The target is regulatory protein RecX from Candidatus Roizmanbacteria.

Target sequence: MAKFTFYDYIRSRLDRFLLRRPRSEFEIRHYLRGKLIRKNIVDKDKQEAIIADLVKEVQDLGSIDDEKFAQWWVDERTYFKPRGKKALQFELYRKGIPKDIIDETITAANIDEKALILQLIAKKHFTDFNQKVIQFLLRKGFSYQNIKKAIEEWEKKR

Starting minibinder sequence: MTLEEEIYEELYKLLRKKYSKEEAEALVEAFKEMLAGDDDEDDDDEDAKMFSSSLAARRARYKQLIKRFLHYVAKAQ

All structures and effects on binding here are computed, not measured, and reflect how a structure predictor judges the interface.

What happens when the starting binder, our first incumbent, takes Asp47Glu, Phe51Tyr and Tyr62Ser?

Result: A large predicted loss. In the incumbent, Asp47 forms salt bridges with the target's Arg21, Arg77 and Lys95. Binder Phe51 rests against target Arg21, Pro22 and Trp72, and binder Tyr62 against target Leu19. The variant cannot be placed reliably, and no single change can be blamed.

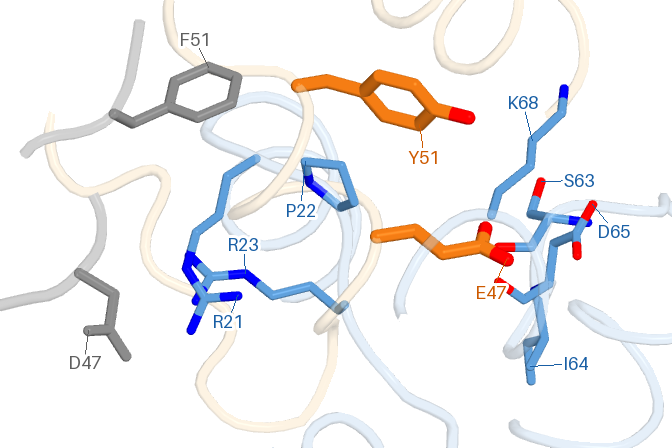
Asp47Glu and Phe51Tyr overlaid on the earlier pose, with old side chains gray, new ones orange and target residues, including Arg21, Pro22 and Arg23, blue. The close-ups each come from a single predicted structure, whose polar contacts are dashed; the description keeps to bonds found in a majority of the models.

How does Asp45Tyr, in the binder's acidic loop, fare?

Result: It ranks far lower. Asp45 pairs with target Arg21 and Arg23, whereas the variant has no dependable pose. A bulky, neutral ring probably cannot replace a carboxylate beside these arginines.

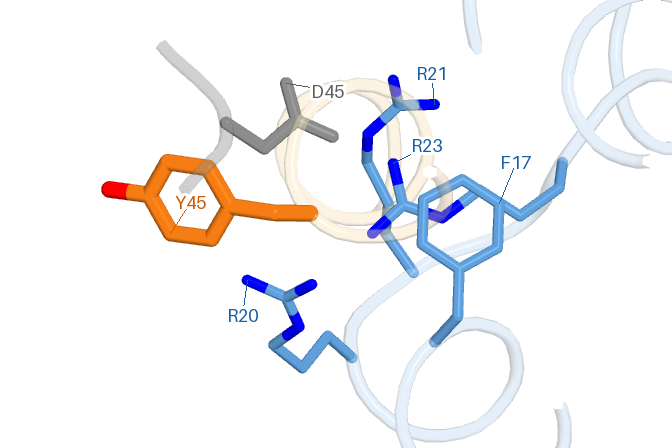
Asp45Tyr overlaid on the earlier pose, near target Arg20, Arg21 and Arg23.

What about Lys67Arg and Arg68Phe in helix 4?

Result: The pair is predicted to destabilize the complex severely. Binder Lys67 hydrogen-bonds to the backbone of target Leu61, while binder Arg68 makes a salt bridge to target Asp15 and a hydrogen bond to target Ser63. Phenylalanine can form neither arginine bond, a plausible cause, though the changes come together and the new pose is uncertain.

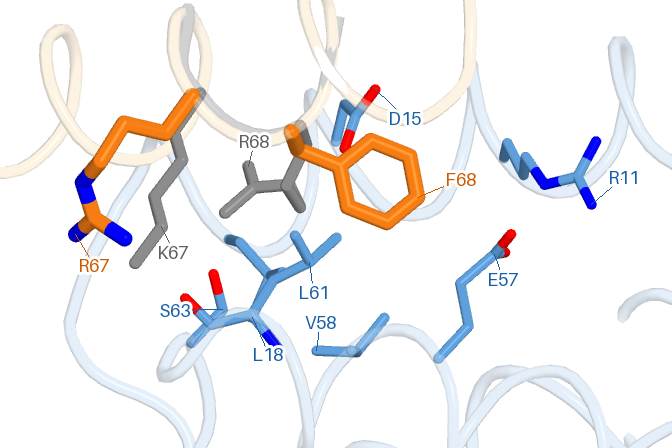
Lys67Arg and Arg68Phe overlaid on the earlier pose, near target Asp15, Leu61 and Ser63.

What does Leu35Phe do in helix 2?

Result: It is predicted to be very damaging. Leu35 only grazes target Arg16 and Leu19, and the variant has no trustworthy placement, so the contacts do not explain the loss.

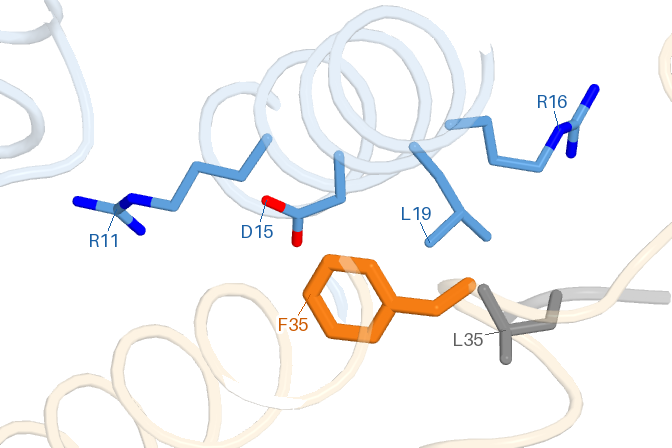
Leu35Phe overlaid on the earlier pose, near target Arg16 and Leu19.

How do Asp39Glu and Asp40Glu in the loop combine with Gln64Ser in helix 4?

Result: The variant ranks far lower, with its pose unresolved. In the incumbent, Asp39 pairs with target Arg16 and Arg20, Asp40 pairs with target Arg13 and Lys35, and Gln64 hydrogen-bonds to target Ser63. Charge is preserved, so altered reach may be the problem.

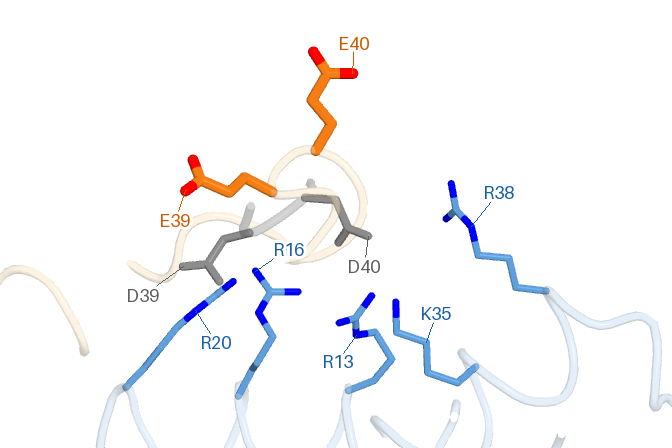
Asp39Glu and Asp40Glu with target Arg13, Arg16, Arg20 and Lys35.

And Asp40Glu alone?

Result: It is predicted to be tolerated, ranking about level, and the incumbent stays. The longer side chain gives up its salt bridges to target Arg13 and Lys35, while binder Met34 gains a backbone hydrogen bond to target Arg16. This change alone does not account for the previous step.

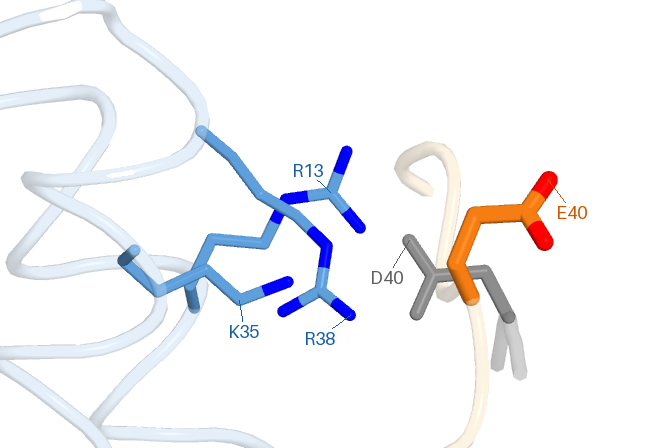
Asp40Glu with target Arg13, Lys35 and Arg38.

What follows from Asp47Ala in helix 3?

Result: A large predicted loss, with no credible pose. Alanine removes the carboxylate that engages target Arg21, Arg77 and Lys95, suggesting that this basic cluster needs an acidic partner.

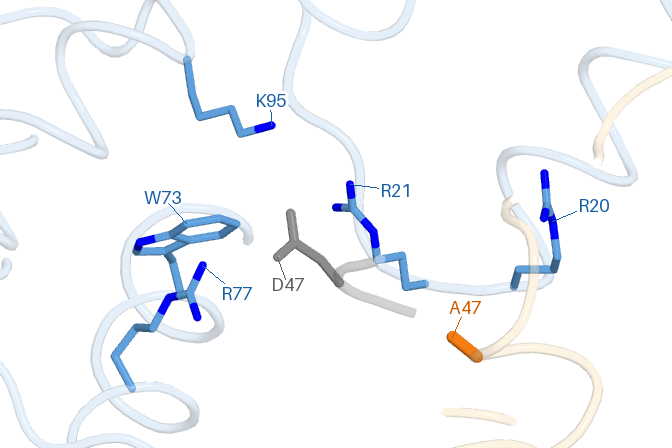
Asp47Ala overlaid on the earlier pose, near target Arg21, Trp73, Arg77 and Lys95.

Where do Phe51Gly and Gln64Ser leave the design?

Result: It ranks far lower and cannot be positioned with confidence. Glycine removes the ring lying against target Arg21, Pro22 and Trp72, and may loosen helix 3. Serine may fall short of target Ser63. Either could be responsible.

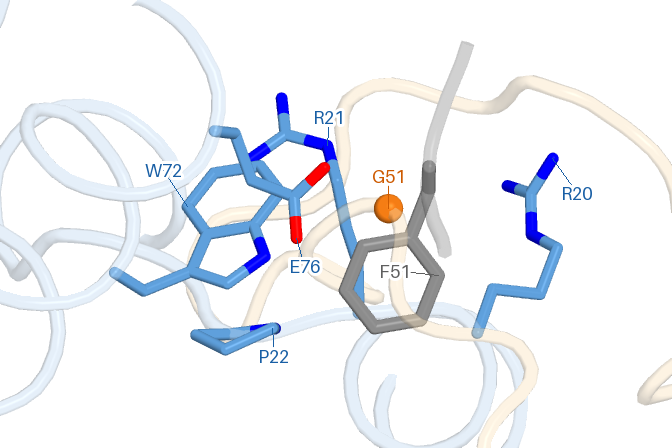
Phe51Gly overlaid on the earlier pose, near target Arg21, Pro22 and Trp72.

What is the effect of Ser52Lys in helix 3?

Result: It ranks higher and becomes the incumbent. Serine touches target Phe80, while lysine has no lasting partner. Nearby, binder Asp47 gains packing against target Arg21, and binder Phe51 against target Glu76, so the benefit may come indirectly from how the helix sits.

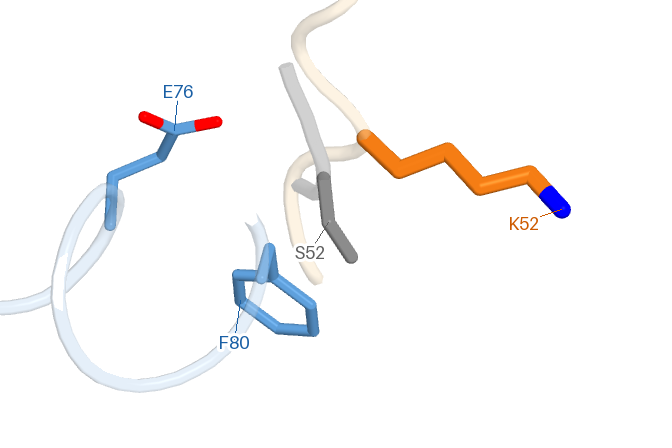
Ser52Lys with target Glu76 and Phe80.

How does this incumbent respond to Asp38Ala, Asp47Glu and Arg61Gln?

Result: The set is predicted to stabilize the complex, and all three changes carry forward. In the loop, the backbone of Ala38 bonds to target Arg16 as well as Arg13. Binder Glu47 keeps only the salt bridge to target Arg77 but extends its packing to target Trp72 and Arg77.

In helix 4, Gln61 bonds to the backbone of target Leu18 instead of Leu19, and binder Glu46 gains a salt bridge to target Lys81. Shedding an arginine near such a basic surface may help, but no change is isolated.

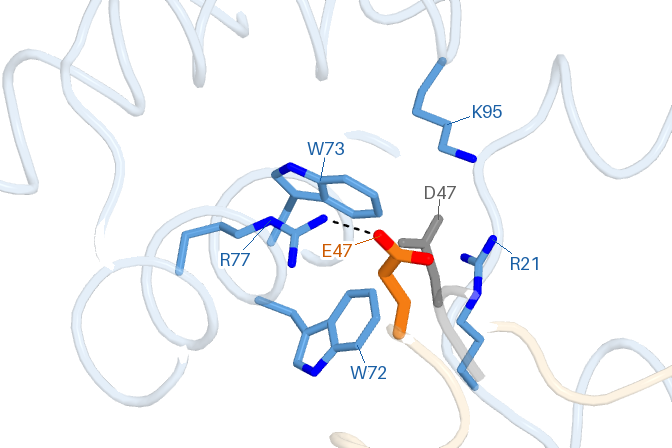
Asp47Glu with target Arg21, Trp72, Trp73, Arg77 and Lys95.

What comes of Asp44Glu, Glu47Val and Ser53Thr?

Result: They are predicted to be very damaging, leaving no reliable pose. In the incumbent, Asp44 pairs with target Arg20, Glu47 pairs with target Arg77, and Ser53 brushes target Phe80. Losing the acid at position 47 is the likeliest cause, given Asp47Ala.

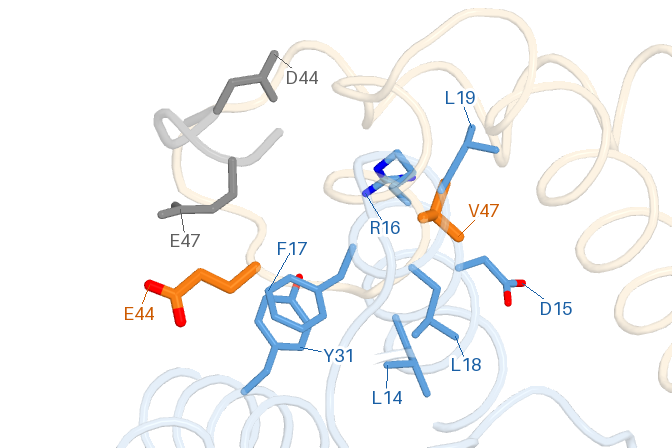
Glu47Val and Asp44Glu overlaid on the earlier pose, with target Arg16, Leu19 and Tyr31.

Does Leu65Ala in helix 4 move the ranking?

Result: It ranks about the same and is not kept. Alanine loses leucine's contact with target Asp15 and Leu19, but binder Met34 and Leu35 now meet that aspartate, perhaps compensating.

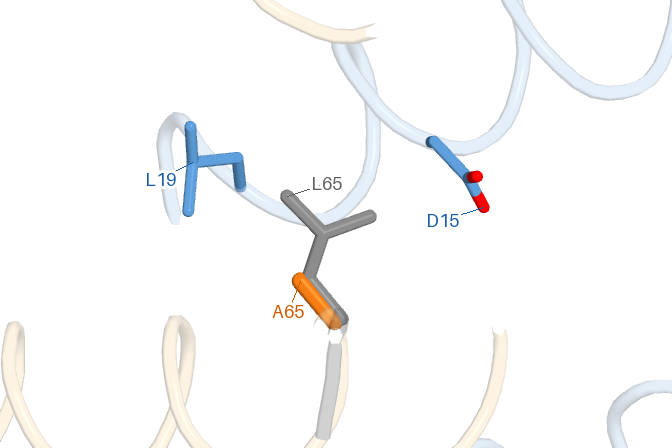
Leu65Ala with target Asp15 and Leu19.

What do Glu33Lys in helix 2 and Ser53Asn in helix 3 bring?

Result: A predicted gain, and both join the incumbent. Position 33 has no persistent target contact before or after, and Asn53 loses serine's faint touch on target Phe80. Binder Glu47 also loses its packing against target Arg77, though their salt bridge remains. The contacts leave this gain unexplained.

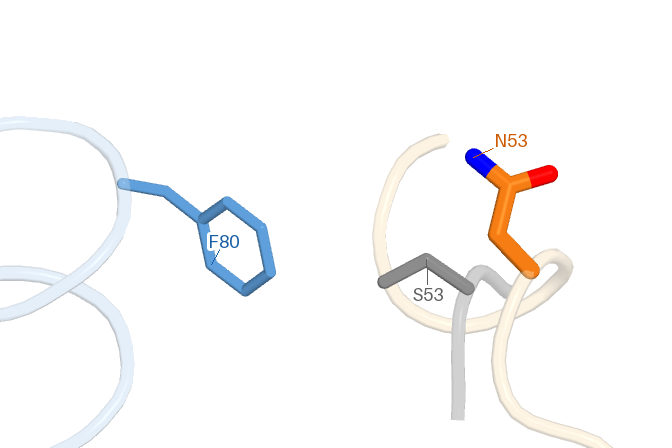
Ser53Asn with target Phe80.

How does Asp39Glu fare by itself?

Result: It is predicted to be tolerated, with no clear gain, so the incumbent stands. A glancing contact with target Arg13 becomes one with target Arg20. With both loop changes from the fifth step now neutral singly, suspicion falls on Gln64Ser, although the background differs and the changes could interact.

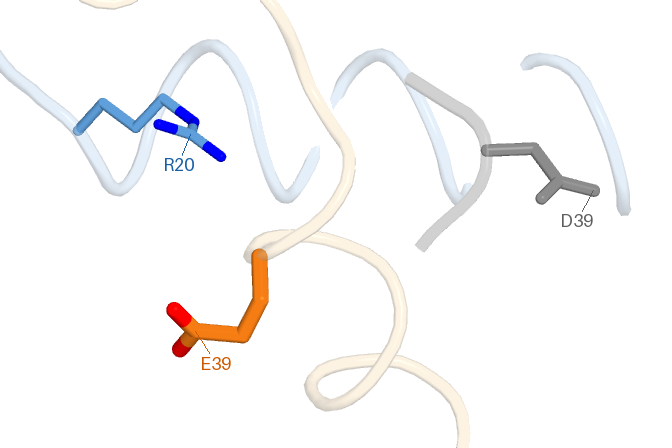
Asp39Glu near target Arg20, with the old binder overlaid on the new pose.

What happens with Asp42Trp in the loop and Met50Glu in helix 3?

Result: The pair ranks lower. Trp42 lies against target Arg16 and Arg20, abandoning aspartate's hydrogen bond to target Tyr31 and salt bridge to target Lys35. Glu50 trades methionine's contact with target Phe80 for salt bridges to target Arg77, Lys81 and Arg83, while binder Glu46 loses its own bridge to that lysine. The new charge pairs apparently do not repay what is displaced.

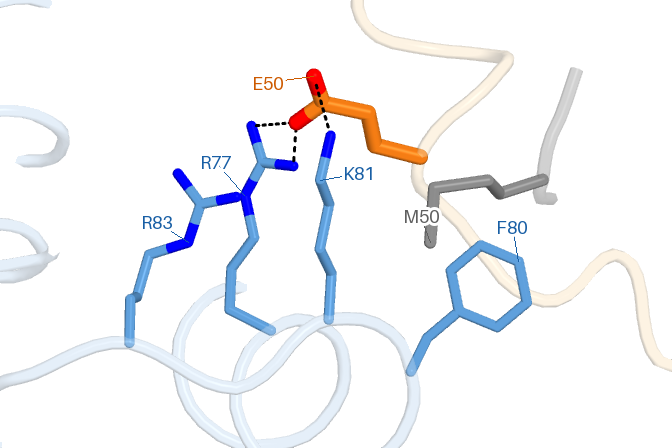
Met50Glu near target Arg77, Phe80, Lys81 and Arg83, with the old binder overlaid on the new pose.

How do Glu46Pro, Phe51Tyr and Tyr72Arg perform together?

Result: They are predicted to destabilize the complex. Pro46 loses glutamate's salt bridge to target Lys81, whereas Tyr51 keeps phenylalanine's partners. In helix 4, Arg72 stays against target Arg11 but leaves target Glu57 for a salt bridge to target Asp15.

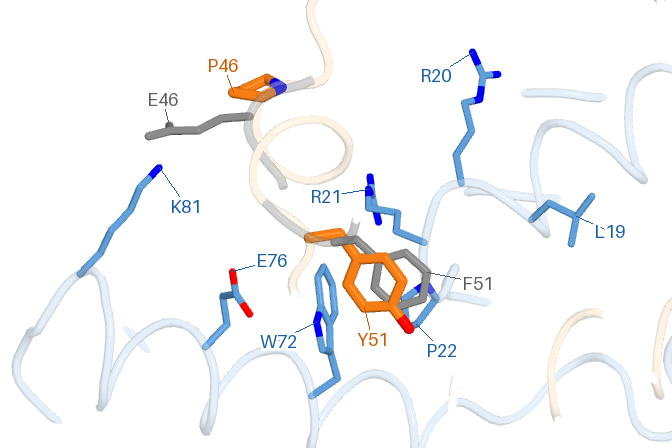
Phe51Tyr and Glu46Pro with target Arg21, Pro22, Trp72 and Lys81.

And Tyr72Arg on its own?

Result: It ranks about level and is not adopted. Where tyrosine lies against target Arg11 and Glu57, arginine bridges to target Asp15 and Glu57, perhaps offset by repulsion from that nearby Arg11. The previous loss therefore probably involves Glu46Pro or Phe51Tyr.

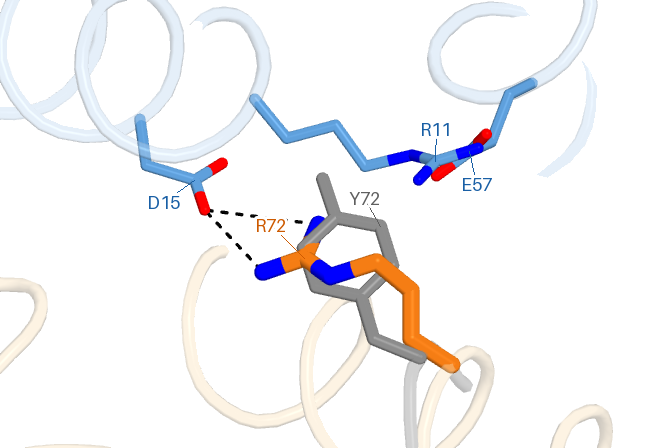
Tyr72Arg with target Arg11, Asp15 and Glu57.

What about Asp39Asn, Glu46Val and Leu65Val?

Result: A predicted loss. Asn39 still skims target Arg13, and Val65 keeps leucine's contacts with target Asp15 and Leu19. Val46 loses the salt bridge to target Lys81, as proline does, making it the leading suspect, though binder Glu41 also parts from target Arg38.

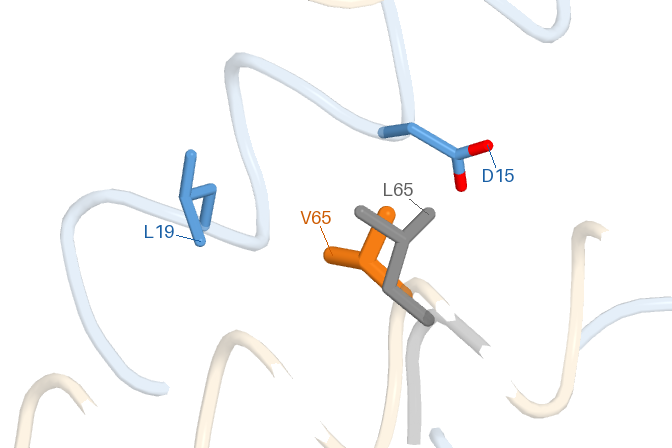
Leu65Val with target Asp15 and Leu19.

The best design ranks far higher than the start and has a confidently predicted interface. It carries Glu33Lys, Asp38Ala, Asp47Glu, Ser52Lys, Ser53Asn and Arg61Gln.

Final sequence: MTLEEEIYEELYKLLRKKYSKEEAEALVEAFKKMLAGADDEDDDDEEAKMFKNSLAARRAQYKQLIKRFLHYVAKAQ

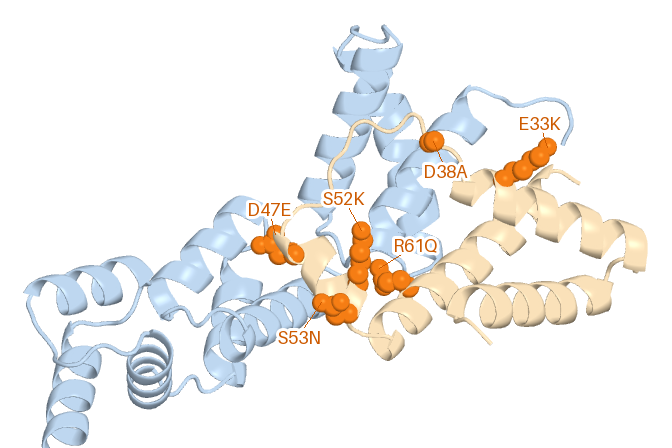
The final complex, with the target pale blue, the binder pale orange and side chains that differ from the start as orange spheres.

The predictions favor a binder that places acids precisely against RecX's basic surface. The clearest cases are binder Asp45, facing target Arg21, and an acid at position 47, facing target Arg77. Combined changes also point to binder Glu46 against target Lys81 and, less firmly, binder Asp42 against target Tyr31 and Lys35.

Also on evidence from combined changes, the predictions favor keeping hydrophobic side chains: Phe51 against target Pro22 and Trp72, Met50 against target Phe80, and Tyr62 against target Leu19. Helix 4 appears to need long polar side chains too, with Arg68 reaching target Asp15 and Gln64 reaching target Ser63. Lysine is favored over serine at binder position 52, while positions 39, 40, 65 and 72 tolerate the single changes tried.

The predictions argue against removing the charge at binder positions 45 to 47, putting phenylalanine at position 35, or assuming that extra salt bridges will improve a design.